Design review of a minibinder against 7,8-dihydroneopterin aldolase

The starting design is an 89-residue minibinder that lays two helices across strands and loops of 7,8-dihydroneopterin aldolase from Alphaproteobacteria. All structures and outcomes here are predictions from models, with no experimental test behind them.

Target sequence: MAITRIFIRNLELLARIGIHGHEQGMPQPVRINVDLEAEASPRQDSVEEVVDYETIANGIRDIIADGHINLAETLAERIAAKCLADARVSKARIRVEKLHALQGAEAAGVEIERP

Starting binder sequence: SNLEKMEEAMKIAEFAIKRLAKLIKRGVSKESPKRIARLFAVHLRKNLTYEMAEELLEKAKGNDLAKEAAEILVEEFEKVKEEMKEENQ

Predicted starting complex, target first:
């Protein structure tokens, strides 16, 4: 069984995320990392034969643009669900970091793995 | 409306300046303020104007950290606006 790992490293975006009053309504800097495991047997040099990381990144932008999200966990779960909707993807690991959200820390956030 | 979008953009830009000033005050790395400013500049690119950017700089003159933060944000904003013009030509 051959597995290909597809990934996005340090995608930085503004997202309306958080439950605290000073965060409400303001976009916050976040950093996202995606690691996928997928079936690896492309027979041709074709984008149609592989999971497309550009499509994944655009899906993340669409999730964020859709509205306010209260929890970093919710964002991570929506990204994972989006990635797993592609039948070729067998595992998704998503890390969402809120940059400079906690005094004294570079970032705070969550990392999930699904299934 | 356009007026509502410009008012929101101004509020976000003022928020960004306050956030950048806090990062600058900590003083560990200047790369983080530039990267954060770039994120805000991209977000603001369609609804913030050069005139609004000048207003932000003027408002910040009374505080050294706010001035530095506003300068970083406006510099990144100007870069993003130039990139938009080159894409349309």
């Amino acid at each position: 069984m051959a597995i290909t790992r597809i990934f996005i490293r340090n995608l930085e975006l503004l997202a309306r995320i958080g439950i605290h009053g000073h965060e409400q309504g303001m976009p916050q800097p976040v950093r996202i990392n995606v690691d996928l495991e997928a079936e690896a047997s492309p027979r041709q040099d074709s984008v149609e034969e592989v999971v497309d990381y550009e499509t994944i990144a655009n899906g993340i932008r669409d999730i964020i643009a859709d509205g306010h999200i209260n929890l970093a966990e919710t964002l991570a779960e929506r990204i994972a669900a989006k990635c797993l909707a592609d039948a070729r993807v067998s595992k998704a690991r998503i890390r969402v970091e809120k940059l400079h959200a906690l005094q004294g820390a570079e970032a705070a956030g969550v990392e999930i793995e699904r299934p | 409306s356009n007026l509502e979008k410009m008012e929101e953009a101004m509020k976000i830009a003022e928020f960004a300046i306050k956030r950048l000033a806090k990062l600058i005050k900590r003083g560990v790395s200047k790369e983080s303020p530039k990267r954060i400013a770039r994120l805000f500049a991209v977000h603001l690119r369609k609804n913030l104007t050069y005139e609004m950017a000048e207003e932000l700089l003027e408002k910040a003159k009374g505080n050294d950290l706010a001035k530095e933060a506003a300068e970083i944000l406006v510099e990144e904003f100007e870069k993003v606006k130039e990139e938009m013009k080159e894409e349309n030509q």

On the binder's first helix, Glu8 forms a salt bridge with target Arg16, while Ile12 and Phe15 rest on target Pro27 and Met26, respectively. Binder Arg19 lies against target Pro29 and hydrogen-bonds to Gln28 and the Leu99 backbone. Binder Leu23 and Arg26 meet target His100.

On the second helix, Arg35 pairs with target Glu12, and Ile36 touches target Pro29 and His100. Binder Leu39, Phe40 and His43 gather around target Leu14. Each design below is built from and compared with the reference, meaning the best design so far.

1. For the design with asparagine in place of Arg19 and valine in place of Leu39, predicted affinity declines. Asn19 keeps none of arginine's contacts with target Gln28, Pro29 and Leu99, and Val39 trades target Pro29 for Leu13. Shortening both side chains probably costs useful reach, though their effects cannot be separated.

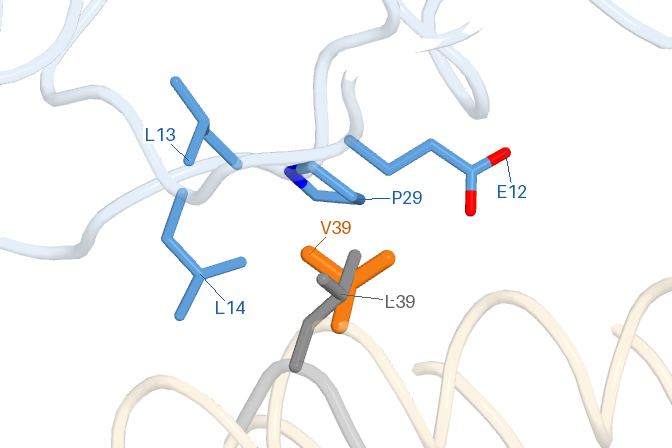
Valine (orange) in place of binder Leu39 (gray), with target Glu12, Leu13, Leu14 and Pro29 (blue). These views use one predicted model apiece and draw its polar contacts as dashes; the description keeps to bonds found in a majority of the models.

2. The binder receives arginine in place of Asn2 and tyrosine in place of Phe40, and the predicted outcome is an improvement. Position 2 has no lasting target contact either way. Tyr40 keeps a ring against target Leu14 and adds a hydrogen bond to the Pro27 backbone, making it the likelier contributor. Both changes enter the reference.

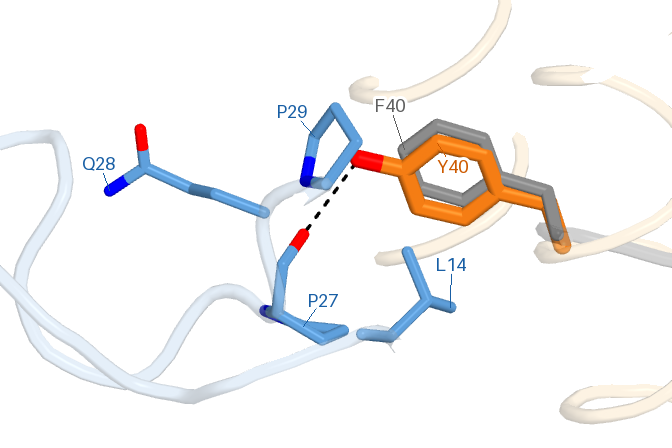
Tyrosine in place of binder Phe40, with target Leu14, Pro27, Gln28 and Pro29.

3. With glutamate in place of Leu23, modelled binding is weaker than for the reference. Glu23 stays against target His100 and gains a hydrogen bond to it, while binder Ile36 loses target Pro29. The new bond may not repay the cost of drawing a charged group partly out of water.

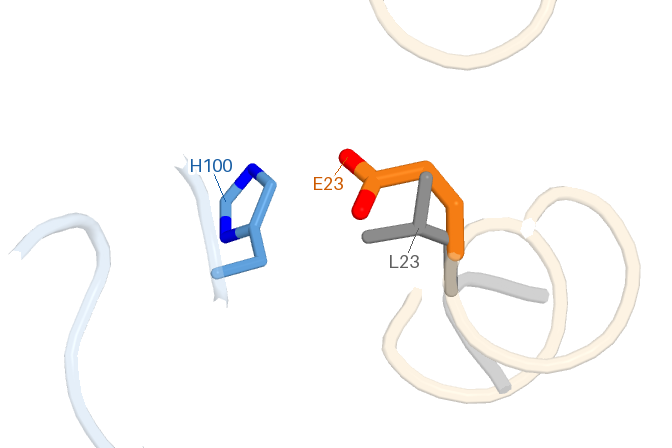
Glutamate in place of binder Leu23, with target His100.

4. For the design with tyrosine in place of Ile12 and serine in place of Arg19, computed affinity holds steady. Tyr12 adds a hydrogen bond to the target Pro27 backbone, and Ser19 gives up arginine's contacts to bond with target His100. The binder shifts, gaining contacts around target Leu99 and His100 but losing the salt bridge to Arg16. Gains and losses appear to cancel, and neither change is kept.

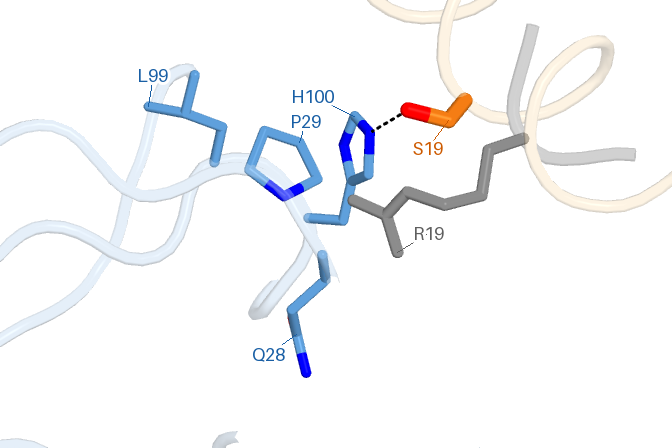
Serine in place of binder Arg19, with target Gln28, Pro29, Leu99 and His100.

5. The first helix takes threonine in place of Ile12 and glutamine in place of Phe15, and predicted binding declines. Thr12 retains target Pro27 but loses Met26, while Gln15 retains target Met26 but loses Gln28. The salt bridge from binder Glu8 also goes. Polar side chains seem a poorer cover for this loop's methionine and proline.

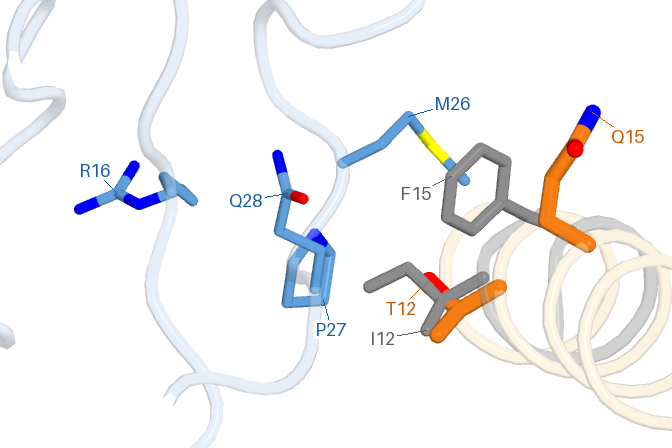
Threonine and glutamine in place of binder Ile12 and Phe15, with target Arg16, Met26, Pro27 and Gln28.

6. With histidine in place of Phe15 and phenylalanine in place of Tyr40, binding is expected to be weaker than for the reference. His15 touches target Met26 but no longer Gln28, and Phe40 cannot hydrogen-bond to the target Pro27 backbone. Either loss along this loop could account for the decline.

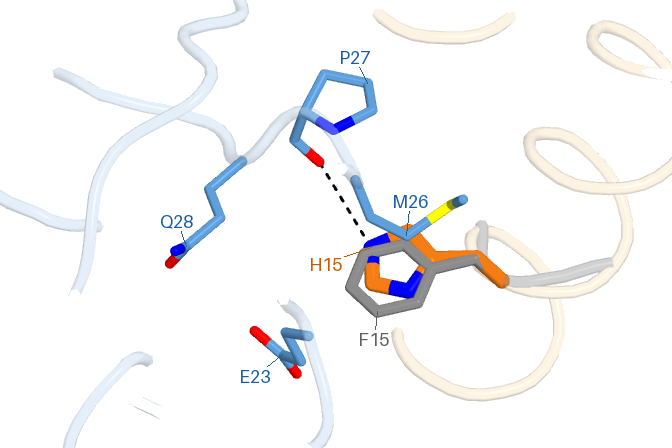
Histidine in place of binder Phe15, with target Glu23, Met26, Pro27 and Gln28.

7. For the design with alanine in place of Arg26, predicted affinity is about unchanged. In the reference, this first-helix arginine only grazes target His100, Gln103 and Gly104, so there is apparently little to lose when alanine falls out of contact. Arginine stays.

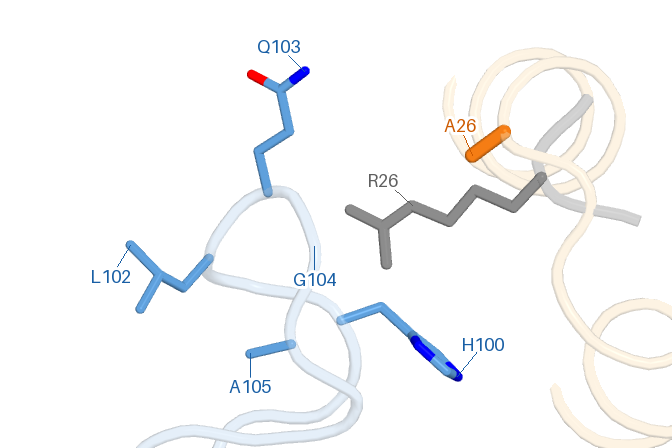
Alanine in place of binder Arg26, with target His100, Leu102, Gln103 and Gly104.

8. The second helix takes aspartate in place of Arg35, and the result is a large decline in predicted binding. Arginine forms a salt bridge with target Glu12, despite lying near the like-charged target Arg31, whereas aspartate makes no persistent contact. The likely cause is the lost bridge, perhaps compounded by placing one acid near another.

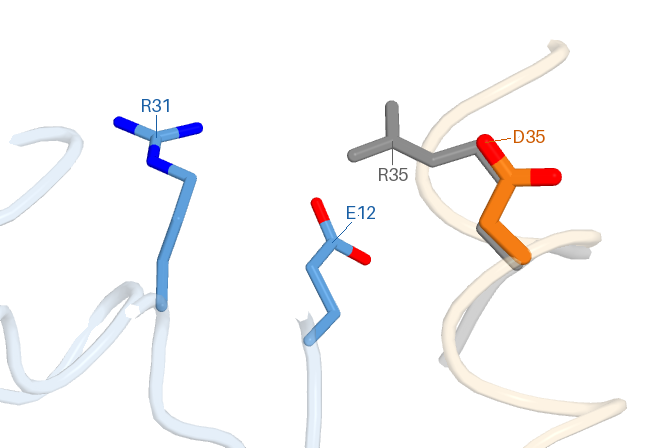
Aspartate in place of binder Arg35, with target Glu12 and Arg31.

9. With tyrosine in place of Lys11 and aspartate in place of Phe15, computed binding is weaker than for the reference. Tyr11 settles against target Met26, which lysine only brushes, but Asp15 loses target Gln28. Binder Glu8 also loses its salt bridge, and binder Arg19 its bond to the target Leu99 backbone. This again suggests a preference for phenylalanine at position 15, although no design changes it alone.

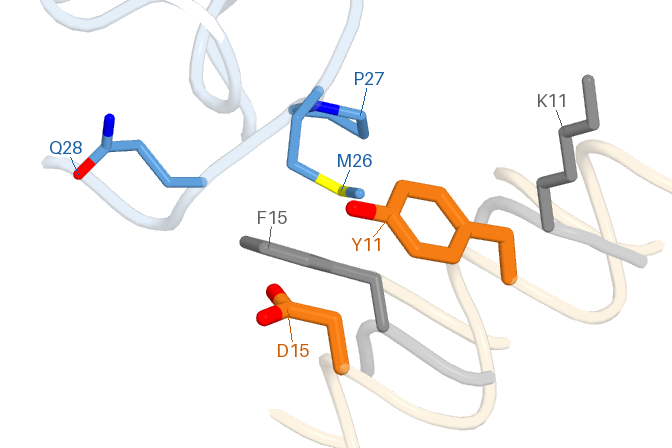
Tyrosine and aspartate in place of binder Lys11 and Phe15, with target Met26, Pro27 and Gln28.

10. For the design with threonine in place of Ser32, modelled affinity holds steady. With its extra methyl group, this second-helix residue makes fuller contact with target His100, which binder Ile36 now also reaches. Binder Ile12 meanwhile loses target Met26, possibly offsetting the gain. The change is not kept.

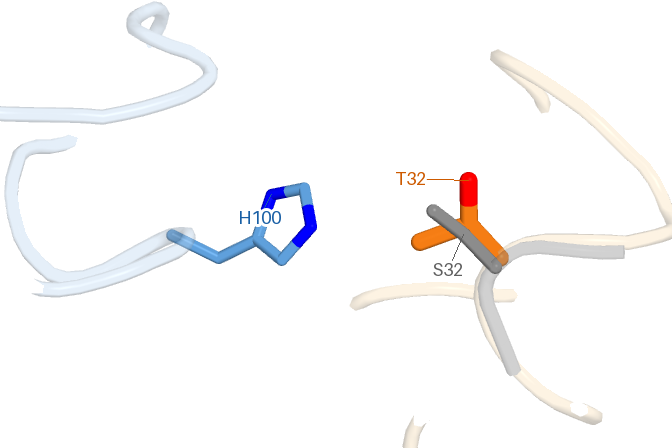
Threonine in place of binder Ser32, with target His100.

11. The binder receives glutamate in place of His43, and the prediction is essentially no change in binding. Both side chains lie against target Leu14, and glutamate forms no salt bridge with nearby target Arg16. Histidine seems to offer nothing special here, but the reference stands.

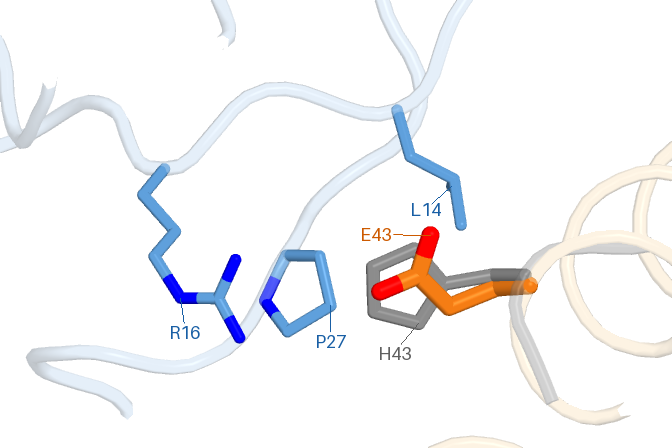
Glutamate in place of binder His43, with target Leu14, Arg16 and Pro27.

12. With tryptophan in place of Arg26 and tyrosine in place of His43, predicted binding is stronger than for the reference. Trp26 turns a glancing contact into packing against target Leu102 and Gln103. Tyr43 keeps target Leu14, reaches Pro27 and hydrogen-bonds to Arg16, while binder Ser32 and Ile36 gain contact with target His100. The larger rings plausibly cover more surface, and both changes are carried forward.

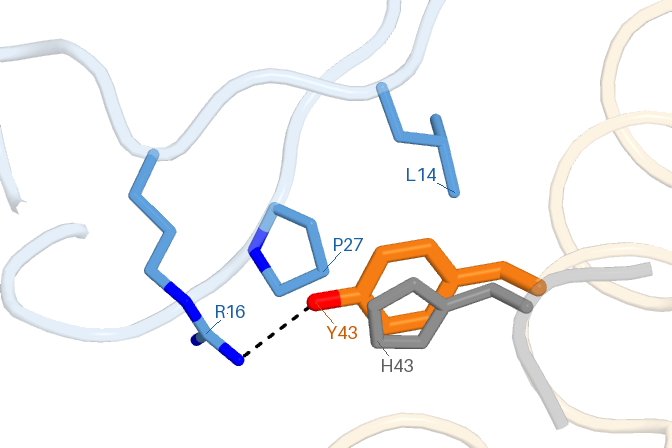
Tyrosine in place of binder His43, with target Leu14, Arg16 and Pro27.

13. For the design with aspartate in place of Arg19 and isoleucine in place of Leu39, computed affinity falls sharply. Asp19 hardly reaches target Pro29 and loses the Leu99 backbone bond, and binder Tyr40 loses its hold on target Pro27. Ile39 adds target Leu13 and Pro29, and binder Arg35 gains a salt bridge to target Glu106, but these apparently cannot make up for the missing backbone bonds.

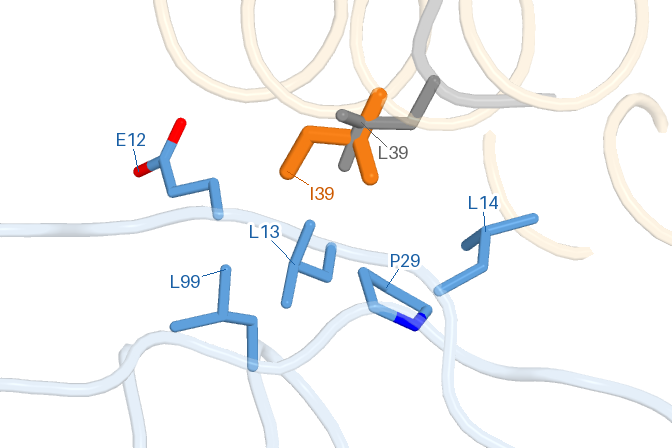
Isoleucine in place of binder Leu39, with target Glu12, Leu13, Leu14 and Pro29.

14. The binder takes serine in place of Leu23 and valine in place of Tyr40, and the predicted outcome is a steep decline. Ser23 still touches target His100 and adds a hydrogen bond to it. Val40 keeps target Leu14 but neither touches nor bonds to Pro27. Losing the tyrosine is a plausible cause, though the smaller residue at position 23 may contribute.

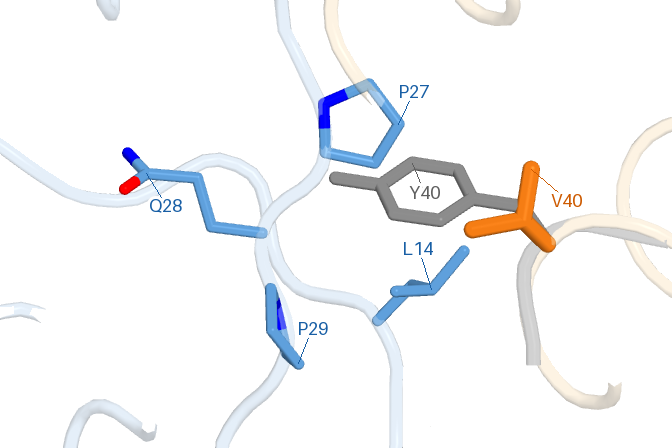
Valine in place of binder Tyr40, with target Leu14, Pro27, Gln28 and Pro29.

15. With phenylalanine in place of Tyr40 as the sole change, modelled binding is weaker than for the reference. The ring remains on target Leu14, but both the packing and the backbone hydrogen bond at target Pro27 disappear. Since only the hydroxyl is removed, this isolates its value and supports tyrosine as a source of the gain in design 2.

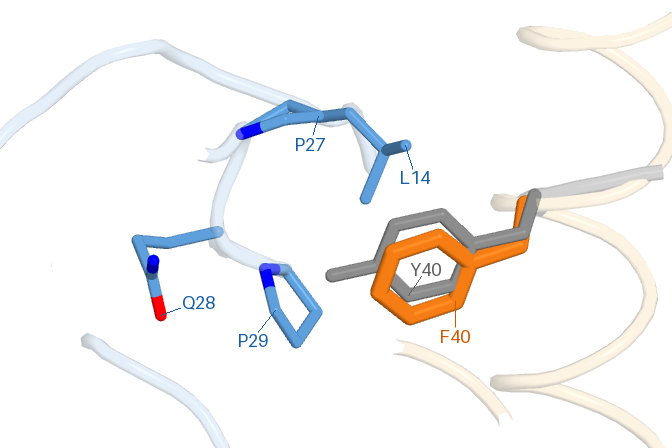
Phenylalanine in place of binder Tyr40, with target Leu14, Pro27, Gln28 and Pro29.

16. For the design with leucine in place of Pro33, predicted affinity improves. Neither residue makes sustained contact with the target. Elsewhere, binder Trp26 gains target Ala101 and binder Ser32 loses target His100. These contacts do not clearly explain the gain, though replacing a rigid proline may let the second helix settle differently. Leu33 joins the reference.

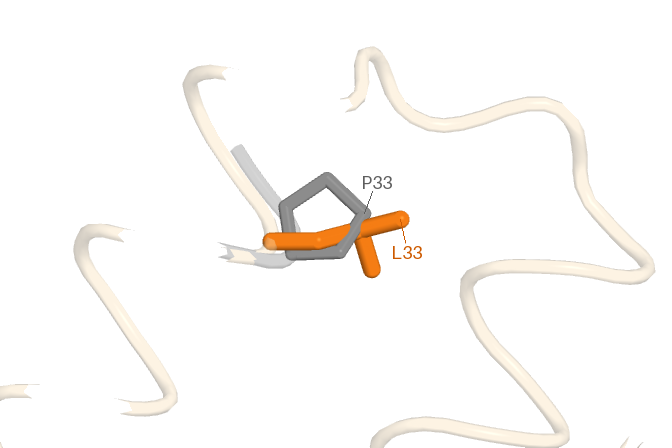
Leucine in place of binder Pro33, with no target residue near enough to show.

17. The binder receives lysine in place of Trp26, and the outcome is a large drop in predicted binding. Tryptophan lies across target Ala101, Leu102 and Gln103, whereas lysine only skims Gln103. Binder Ile36 also loses target His100. Together with the near equivalence of arginine and alanine here, this suggests that the loop rewards a broad ring more than length or positive charge.

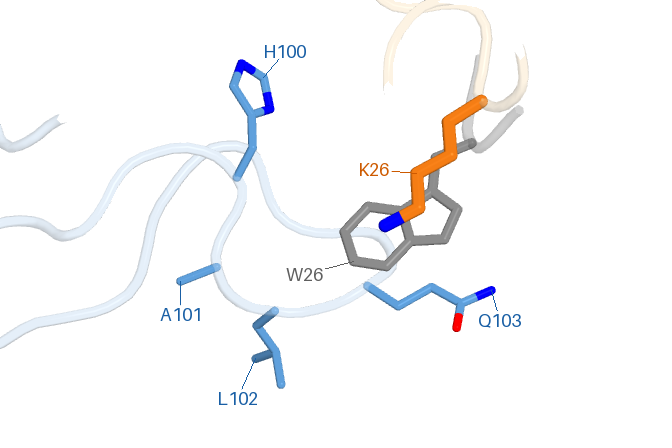
Lysine in place of binder Trp26, with target His100, Ala101, Leu102 and Gln103.

18. With isoleucine in place of Arg19 and phenylalanine in place of Leu39, binding is expected to be far weaker than for the reference. Ile19 loses target Pro29 and has no side-chain donor for the Leu99 backbone. Phe39 keeps target Glu12 and Leu14 and picks up Pro29, which apparently does not replace what arginine provides.

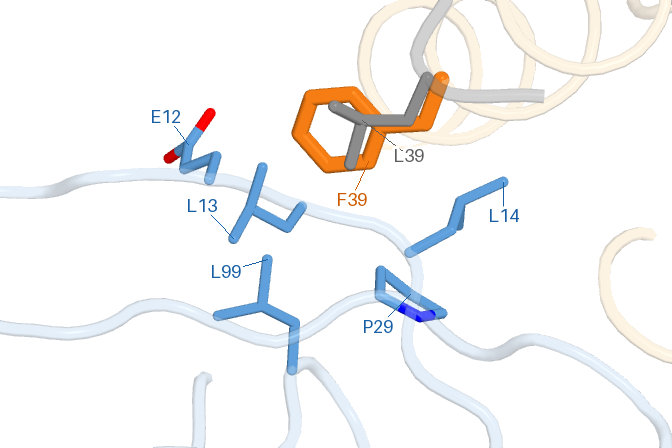
Phenylalanine in place of binder Leu39, with target Glu12, Leu14, Pro29 and Leu99.

19. For the design with phenylalanine in place of Leu39 and tryptophan in place of Tyr43, computed affinity declines. Phe39 touches target Glu12 and Leu14 as leucine does, and Trp43 keeps target Leu14 and Pro27 while adding Arg16. The contacts do not explain the loss, although bulkier residues one helical turn apart may crowd each other.

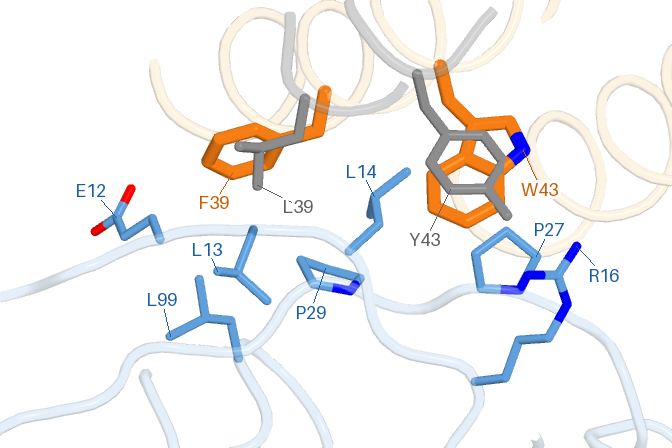
Phenylalanine and tryptophan in place of binder Leu39 and Tyr43, with target Glu12, Leu14, Arg16 and Pro27.

The best overall is design 16, which carries Arg2, Trp26, Leu33, Tyr40 and Tyr43. It is predicted to bind far better than the starting design, and its interface is modelled with confidence.

Final binder sequence: SRLEKMEEAMKIAEFAIKRLAKLIKWGVSKESLKRIARLYAVYLRKNLTYEMAEELLEKAKGNDLAKEAAEILVEEFEKVKEEMKEENQ

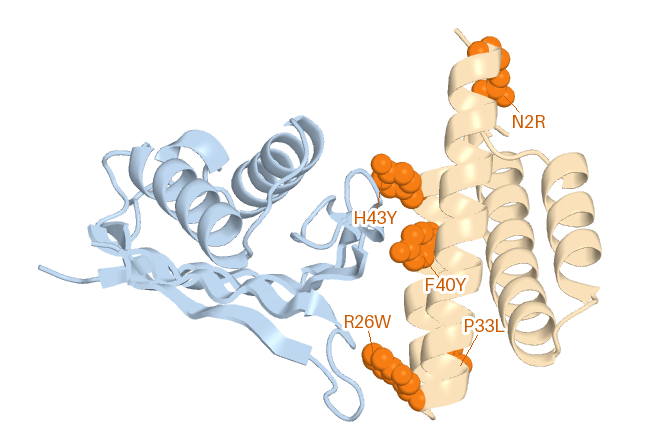
The final complex, with the target pale blue, the binder pale orange and the side chains that differ from the start as orange spheres.

The predictions favor a binder that covers target Leu14, the loop at Met26 and Pro27, and the loop from His100 to Gln103 with nonpolar and aromatic side chains, supported by hydrogen bonds to the target backbone. The clearest preferences, each backed by a single change, are tryptophan at binder position 26, tyrosine at 40, and leucine over glutamate at 23. Leucine is also favored over proline at 33, though it lies outside the contact surface.

Evidence from paired changes supports nonpolar Ile12 and Phe15 on the binder's first helix, and Leu39 and Tyr43 on the second, over target Leu14. It also favors binder Arg19, a long donor that reaches the target Leu99 backbone. Its only tolerated replacement is serine, together with tyrosine at position 12 and a shifted pose. Binder Val28 and Ile36 complete the cover of target His100 but are never varied.

The predictions disfavor aspartate in place of binder Arg35, even though its salt bridge is not among the final design's steady contacts. They also argue against polar replacements at position 15, lysine at 26, loss of the hydroxyl at 40, and enlarging 39 and 43 together.